# Reading a nanobody interface with a phage head closure protein

The target, a phage head closure protein: MMPREVISFQRAETVRSDSGQRVKKWEPVPVLTNIPAERRKRKVSNDVTLNAKEEFIDLSITFWVRYDESITDNLRIIYNGQIYRILDIDRKFHDNSCLITCVKVND

The starting nanobody (numbered sequentially, not by an antibody scheme): QVQLQESGGGLVQPGGSLRLSCAASGFEFFLYDMYWVRQAPEKGLEWVSTIDLFRGPTYYADSVKGRFTVSRDNAKNTLYLQMNSLKPEDAAQYYCAKESLSLGYSGIDYRGQGTQVTVSS

The predicted pose of the binder on its target:
């Protein structure tokens, strides 16, 4: 285990804005803040077909982290000040880790 | 760059139905929560419905629950609102809106020109 990256997770809570609109308030998950991660290359062979509409899948990155039961697919990742949406969580039982595939979102 | 264009509004009798559409471009549509909001004359914006990113959960204001259904077609970058059993109080300008991201809150800060829904007997 030689992670070289640091990532943080946030969990959403739905709240009402001042105008009454339902919005998400993103809160840190304390046990998943500034945790060690290793960035891994994504293998294209895990996806059967690619075309222009699927090029966003090619923009994904994968983080290898220690498994923690708090890691769920309704979280998002903050990495280098940027927001990433979780696409997939692949639990690896043999070493108690998981691979998290995510995509950076621009806004 | 970000563009949202609503359509499908019109005049309908009470109890009738309409289907609104929202064509989106200029952003990765499937990665954002999408919203329907509405504004009646001399009133503020009222949240109507939310559909989470991908094809995630849907949410509705109590006033429309059971009558309205939000959906999305990520291949066509299009958001829909099926409105059934329409009431006079549903009359409003309807807007689709894109989630605005920040490190603390996801808000609603971009919307289209809207489409008018009128309900009259």
């Amino acid at each position: 285990m030689m992670p070289r990256e640091v990532i943080s997770f946030q969990r959403a809570e739905t709240v009402r804005s001042d105008s009454g609109q339902r919005v998400k308030k993103w809160e840190p998950v304390p046990v998943l803040t500034n945790i060690p991660a290793e960035r891994r290359k994504r293998k294209v062979s895990n996806d059967v077909t690619l075309n222009a509409k699927e090029e966003f899948i090619d923009l994904s990155i994968t983080f290898w982290v220690r498994y923690d039961e708090s890691i769920t697919d309704n979280l998002r990742i903050i990495y280098n000040g940027q927001i990433y949406r979780i696409l997939d969580i692949d639990r690896k039982f043999h070493d108690n880790s998981c691979l998290i595939t995510c995509v950076k979102v621009n806004d | 760059q970000v563009q949202l264009q609503e359509s499908g509004g019109g005049l309908v009798q009470p109890g009738g139905s309409l289907r609104l559409s929202c064509a989106a471009s200029g952003f990765e549509f499937f990665l954002y929560d999408m919203y329907w909001v509405r504004q009646a004359p001399e009133k503020g914006l009222e949240w109507v419905s939310t559909i989470d990113l991908f094809r995630g959960p849907t949410y509705y204001a109590d006033s429309v629950k059971g009558r309205f259904t939000v959906s999305r077609d990520n291949a066509k970058n299009t958001l829909y609102l099926q409105m059934n059993s329409l009431k006079p109080e549903d009359a409003a300008q309807y807007y689709c809106a894109k989630e605005s991201l920040s490190l603390g809150y996801s808000g609603i800060d971009y919307r289209g020109q809207g489409t008018q829904v009128t309900v009259s007997s």

All structures and binding outcomes here were predicted by computer, not measured.

## CDR1 and its neighbouring loops

The binder bearing F30I was predicted to perform like the starting design, which remained the current lead. Its Ile30 rested against the target's Phe56 just as Phe30 had, suggesting that this hydrophobic contact did not require an aromatic ring. Elsewhere, the binder gained contacts with target Phe56 and Lys53 but lost a hydrogen bond to Arg76.

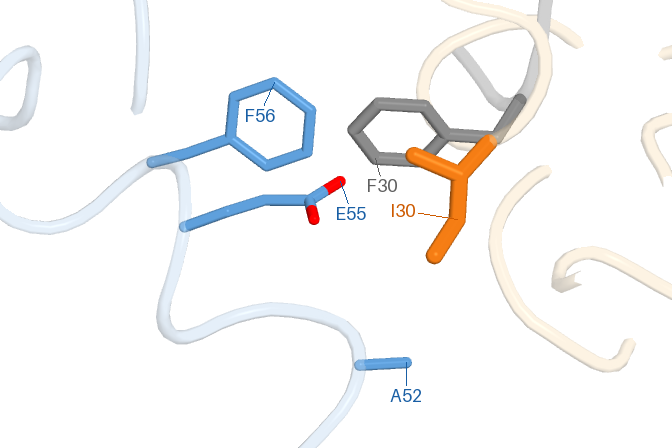
F30I beside target Ala52, Glu55 and Phe56, with the old side chain gray, the new one orange and target residues blue. Throughout, dashed lines are the polar contacts of just the one model drawn; the text counts only contacts that most of the models share.

In the L31W, S100K, S106E candidate, the predicted interaction was weakened. In the lead, Leu31 lay against target Val103 and Val105, Ser100 grazed Asp107, and Ser106 hydrogen-bonded to Lys24 and Trp26. The candidate could not be placed reliably, so crowding by the larger side chains is only a possibility.

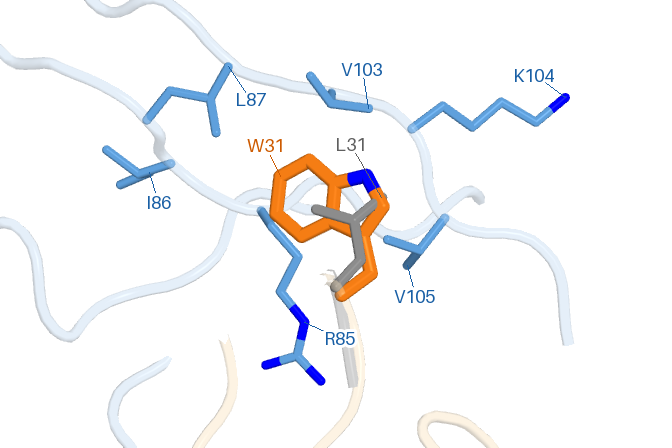
L31W, laid onto the earlier design's pose, near target Leu87, Val103 and Val105.

After D33W, the binder was expected to hold the target more loosely than the current lead did. Its Asp33 had formed a salt bridge with target Lys24. No dependable structure emerged, but a bulky, neutral tryptophan cannot supply that charge pairing, which probably contributed to the loss.

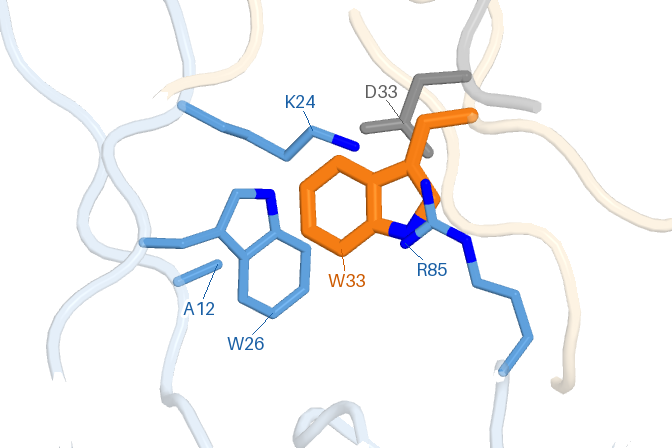
D33W near target Lys24, Trp26 and Arg85.

The binder bearing E28D, L53A and G104Q outperformed the current lead in the predictions and replaced it. Its residue 28 still had no stable partner, Ala53 kept leucine's contact with target Arg85, and Gln104 kept glycine's main-chain hydrogen bond with target Trp26. Binder Tyr32 gained contact with Val105, while Leu103 lost its bond to Arg76. These shifts did not clearly explain the gain.

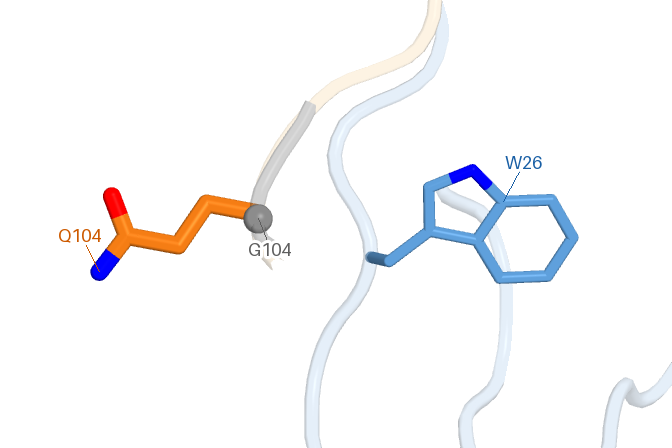
G104Q beside target Trp26.

## CDR3 and the target's strands and tail

In the F30Y, K98N, L103V candidate, the modelled interaction was greatly weakened. The lead's Phe30 had touched target Phe56, its Lys98 had paired with Asp107, and its Leu103 had nestled against Ile78 and Ile83. Removing a charge or shortening a hydrophobic side chain could each have hurt, but the new arrangement was too uncertain to read.

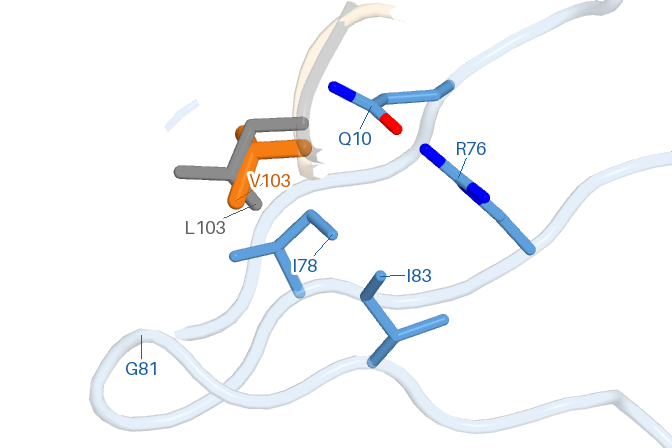
L103V near target Gln10, Ile78 and Ile83.

After A53L, Y105L and S106A, the predicted grip was far looser than the current lead's, with no trustworthy placement. Leucine at binder position 53 had already been accommodated beside target Arg85, so suspicion falls more on the other mutations. Binder Tyr105 had lain along Lys25, and Ser106 had bonded to Lys24 and Trp26. Alanine can keep main-chain bonds but lacks serine's hydroxyl.

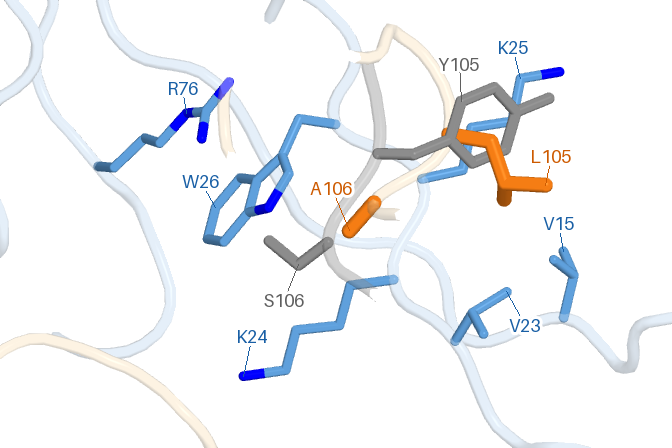
S106A and Y105L near target Lys24, Lys25 and Trp26.

The binder bearing Y32W, R55Y and I108Y was predicted to underperform the current lead. Its Trp32 touched target Val105 and Asn106 but lacked tyrosine's hydrogen bond to the Asn106 backbone, one plausible cost. Binder position 55 stayed unengaged, and Tyr108 met target Gln21 as isoleucine had. Nearby, the binder's Leu103 lost contact with Ile78, while its Leu101 reached Ile83.

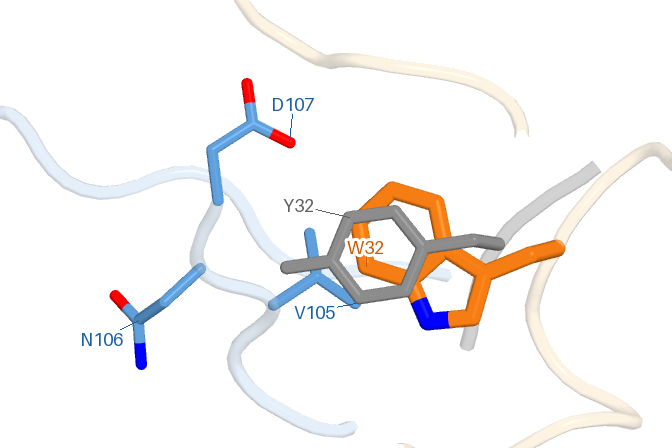
Y32W beside target Val105, Asn106 and Asp107.

In the Y32F, E99R, L101G candidate, the computed interaction was much weaker and its geometry unresolved. Phenylalanine lacks the hydroxyl with which binder Tyr32 presumably bonded to target Asn106, and glycine removed the Leu101 side chain that had covered target Val105 and Asp107. E99R reversed a charge that had only skimmed Asp107. Together, these may have undermined the hold on the target's tail.

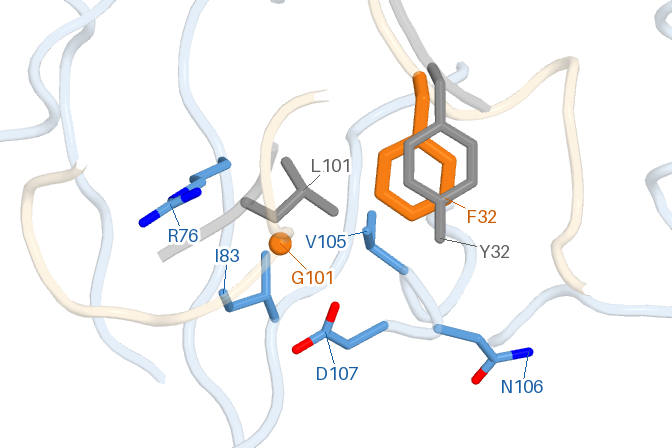
L101G and Y32F near target Val105, Asn106 and Asp107.

## CDR2 and the target strand around Lys24

After D52Y, Q104F and Y105D, the binder was expected to hold on far more loosely than the current lead. Its Asp52 had formed a salt bridge with target Lys24, while its Gln104 and Tyr105 had met Trp26 and Lys25. No credible complex emerged. Losing the salt bridge may have mattered, as may losing a ring that could lie along lysine's hydrocarbon stem.

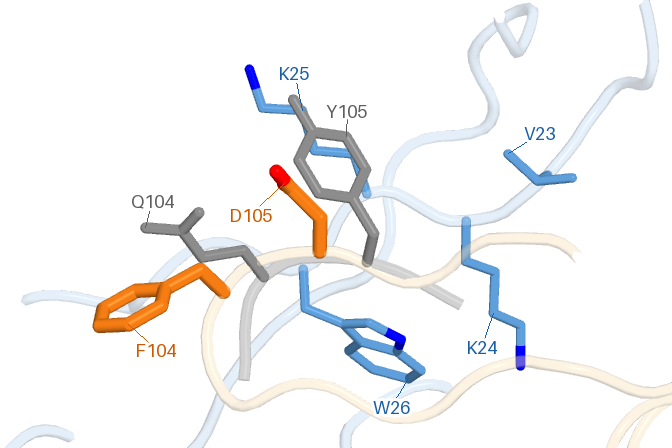
Q104F and Y105D along target Val23 to Trp26.

The binder bearing A53S, Y59R and I108T fell short of the current lead in predicted binding. Its Ser53 still met target Arg85, but Arg59 and Thr108 only brushed Arg22 and Gln21, against which their predecessors had packed. Thinner packing is a likely cause, and placing arginine beside arginine may have added repulsion.

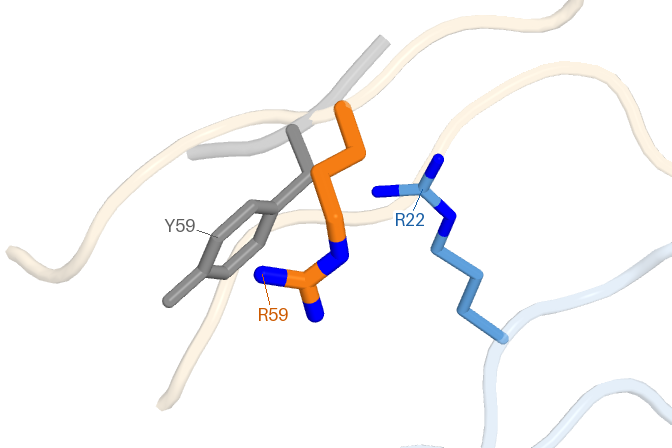
Y59R beside target Arg22.

In the F30H, D52N, S106Q candidate, the predicted interaction was sharply weakened, and the binder's position was uncertain. Histidine offered target Phe56 a more polar partner, asparagine removed a charge paired with target Lys24, and glutamine lengthened a residue bonded to Lys24 and Trp26. Every candidate that neutralized binder Asp52 or replaced Ser106 had fared poorly, though always with other mutations present.

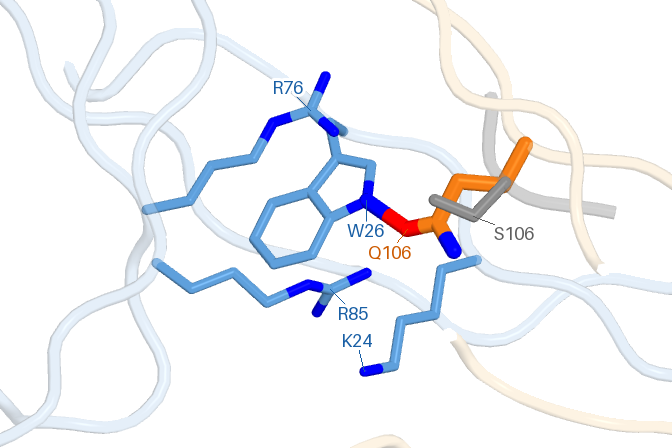
S106Q near target Lys24, Trp26 and Arg76.

## The Phe56 and Leu87 surface and the base of CDR3

After F30L, F54P and G107T, the modelled hold was about as tight as that of the current lead, which was kept. Binder Leu30 still met Phe56, Pro54 gave up packing against Phe56, Arg85 and Leu87, and Thr107 found no steady partner. New contacts from binder Asp28 and Leu31 to Phe56 may have compensated, while Ala53 traded packing on Arg85 for a backbone hydrogen bond.

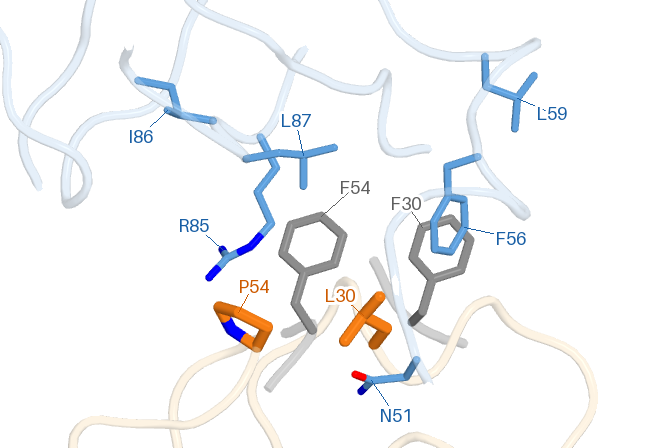
F54P and F30L near target Phe56, Arg85 and Leu87.

The binder bearing I108P was predicted to outperform the current lead by a wide margin and took its place. Its Ile108 had packed against target Gln21, whereas Pro108 only grazed Gln21, Arg22 and Val23. The gains appeared elsewhere, as hydrogen bonds from binder Ser100 to Asp107 and from the Leu103 backbone to Arg76. Proline restricts the main chain, so it may have steadied CDR3 in a shape that suited the target. A residue can matter without making much contact itself.

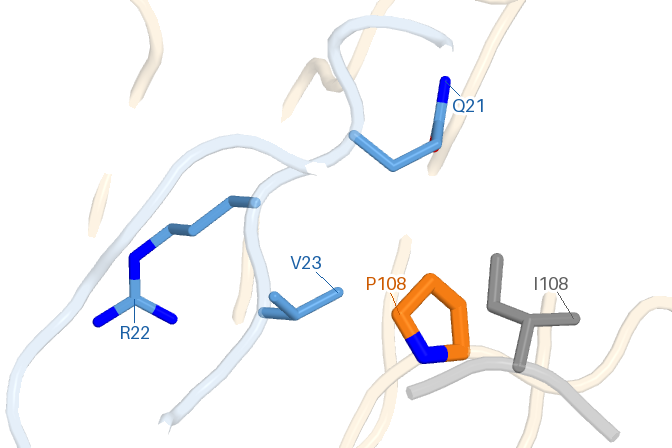
I108P beside target Gln21, Arg22 and Val23.

In the L31Y, F54W, L101H candidate, the computed interaction was greatly weakened. Binder Tyr31 reached target Leu87 and kept Val103, but lost Val105 and a backbone bond to Arg85. Its Trp54 let go of Arg85 and Leu87, while His101 preserved leucine's contacts. The bond from binder Ser100 to Asp107 also disappeared, although new polar contacts formed with target Lys24 and Arg76. The larger rings at 31 and 54 probably fitted poorly.

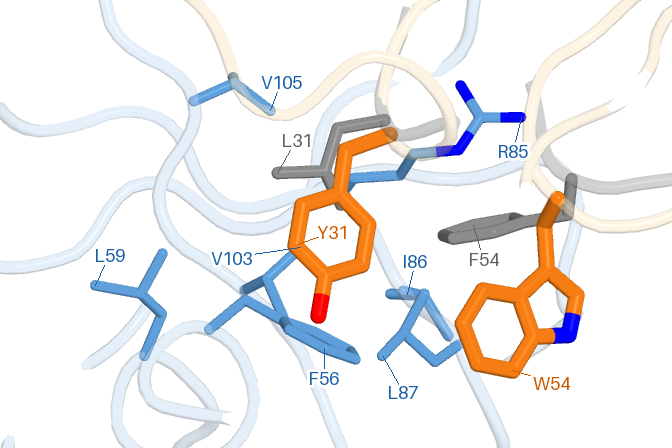
L31Y and F54W near target Arg85, Leu87, Val103 and Val105.

After D52E, the binder was expected to hold on about as tightly as the current lead, so the mutation was not carried forward. Its Glu52 kept the salt bridge with target Lys24, and its Leu101 added contact with Ile83. Charge appeared to matter more here than side-chain length.

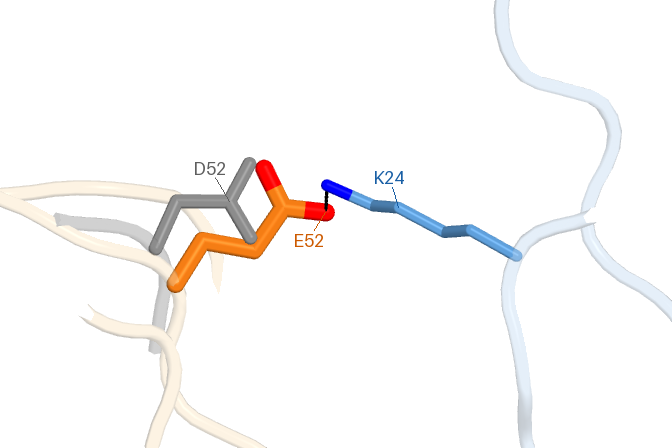
D52E beside target Lys24.

The binder bearing F30I, D52E and F54L surpassed the current lead in predicted binding and succeeded it. Its Ile30 and Glu52 retained target Phe56 and Lys24, while Leu54 kept Leu87 and released Arg85. F30I and D52E had each been neutral alone, the former in an earlier background. That hints at F54L or the combination, but the contacts did not explain the improvement.

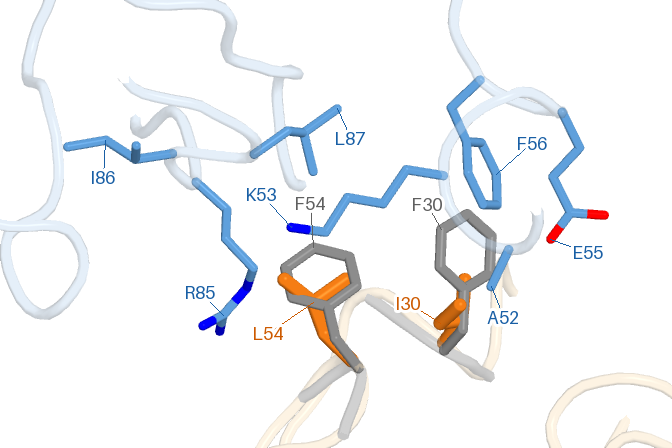
F54L and F30I near target Phe56, Arg85 and Leu87.

## The whole interface

The best design carried E28D, F30I, D52E, L53A, F54L, G104Q and I108P, and was predicted to bind far better than the starting nanobody.

Its sequence: QVQLQESGGGLVQPGGSLRLSCAASGFDFILYDMYWVRQAPEKGLEWVSTIEALRGPTYYADSVKGRFTVSRDNAKNTLYLQMNSLKPEDAAQYYCAKESLSLQYSGPDYRGQGTQVTVSS

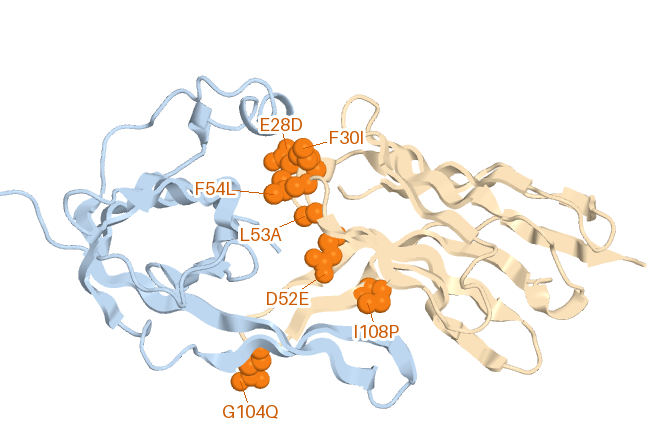
The final complex, with the target pale blue, the binder pale orange and side chains that differ from the start as orange spheres.

The predictions favor complementary charges: acidic binder residues at 33 and 52 for target Lys24, Glu99 for Arg85, and Lys98 for Asp107. They also favor a CDR3 whose backbone at 104 and 106 pairs with target Trp26 and Lys24, with Tyr105 against Lys25, a small serine at 106 and proline at 108, the clearest single gain.

For packing, they favor moderate aliphatic side chains on the binder: Ile30 against Phe56, Leu31 against Val103 and Val105, Leu54 against Leu87, Leu101 against Val105, and Leu103 against Ile78 and Ile83. Position 30 also accepted phenylalanine or leucine, while binder Tyr32 supplied a hydrogen bond to the target's tail.

They disfavor removing the acids facing Lys24, putting large rings at binder position 31, trimming Leu101 or Leu103, and setting a positive charge beside target Arg22. Apart from D33W, these warnings rest on combined mutations, so each remains an inference.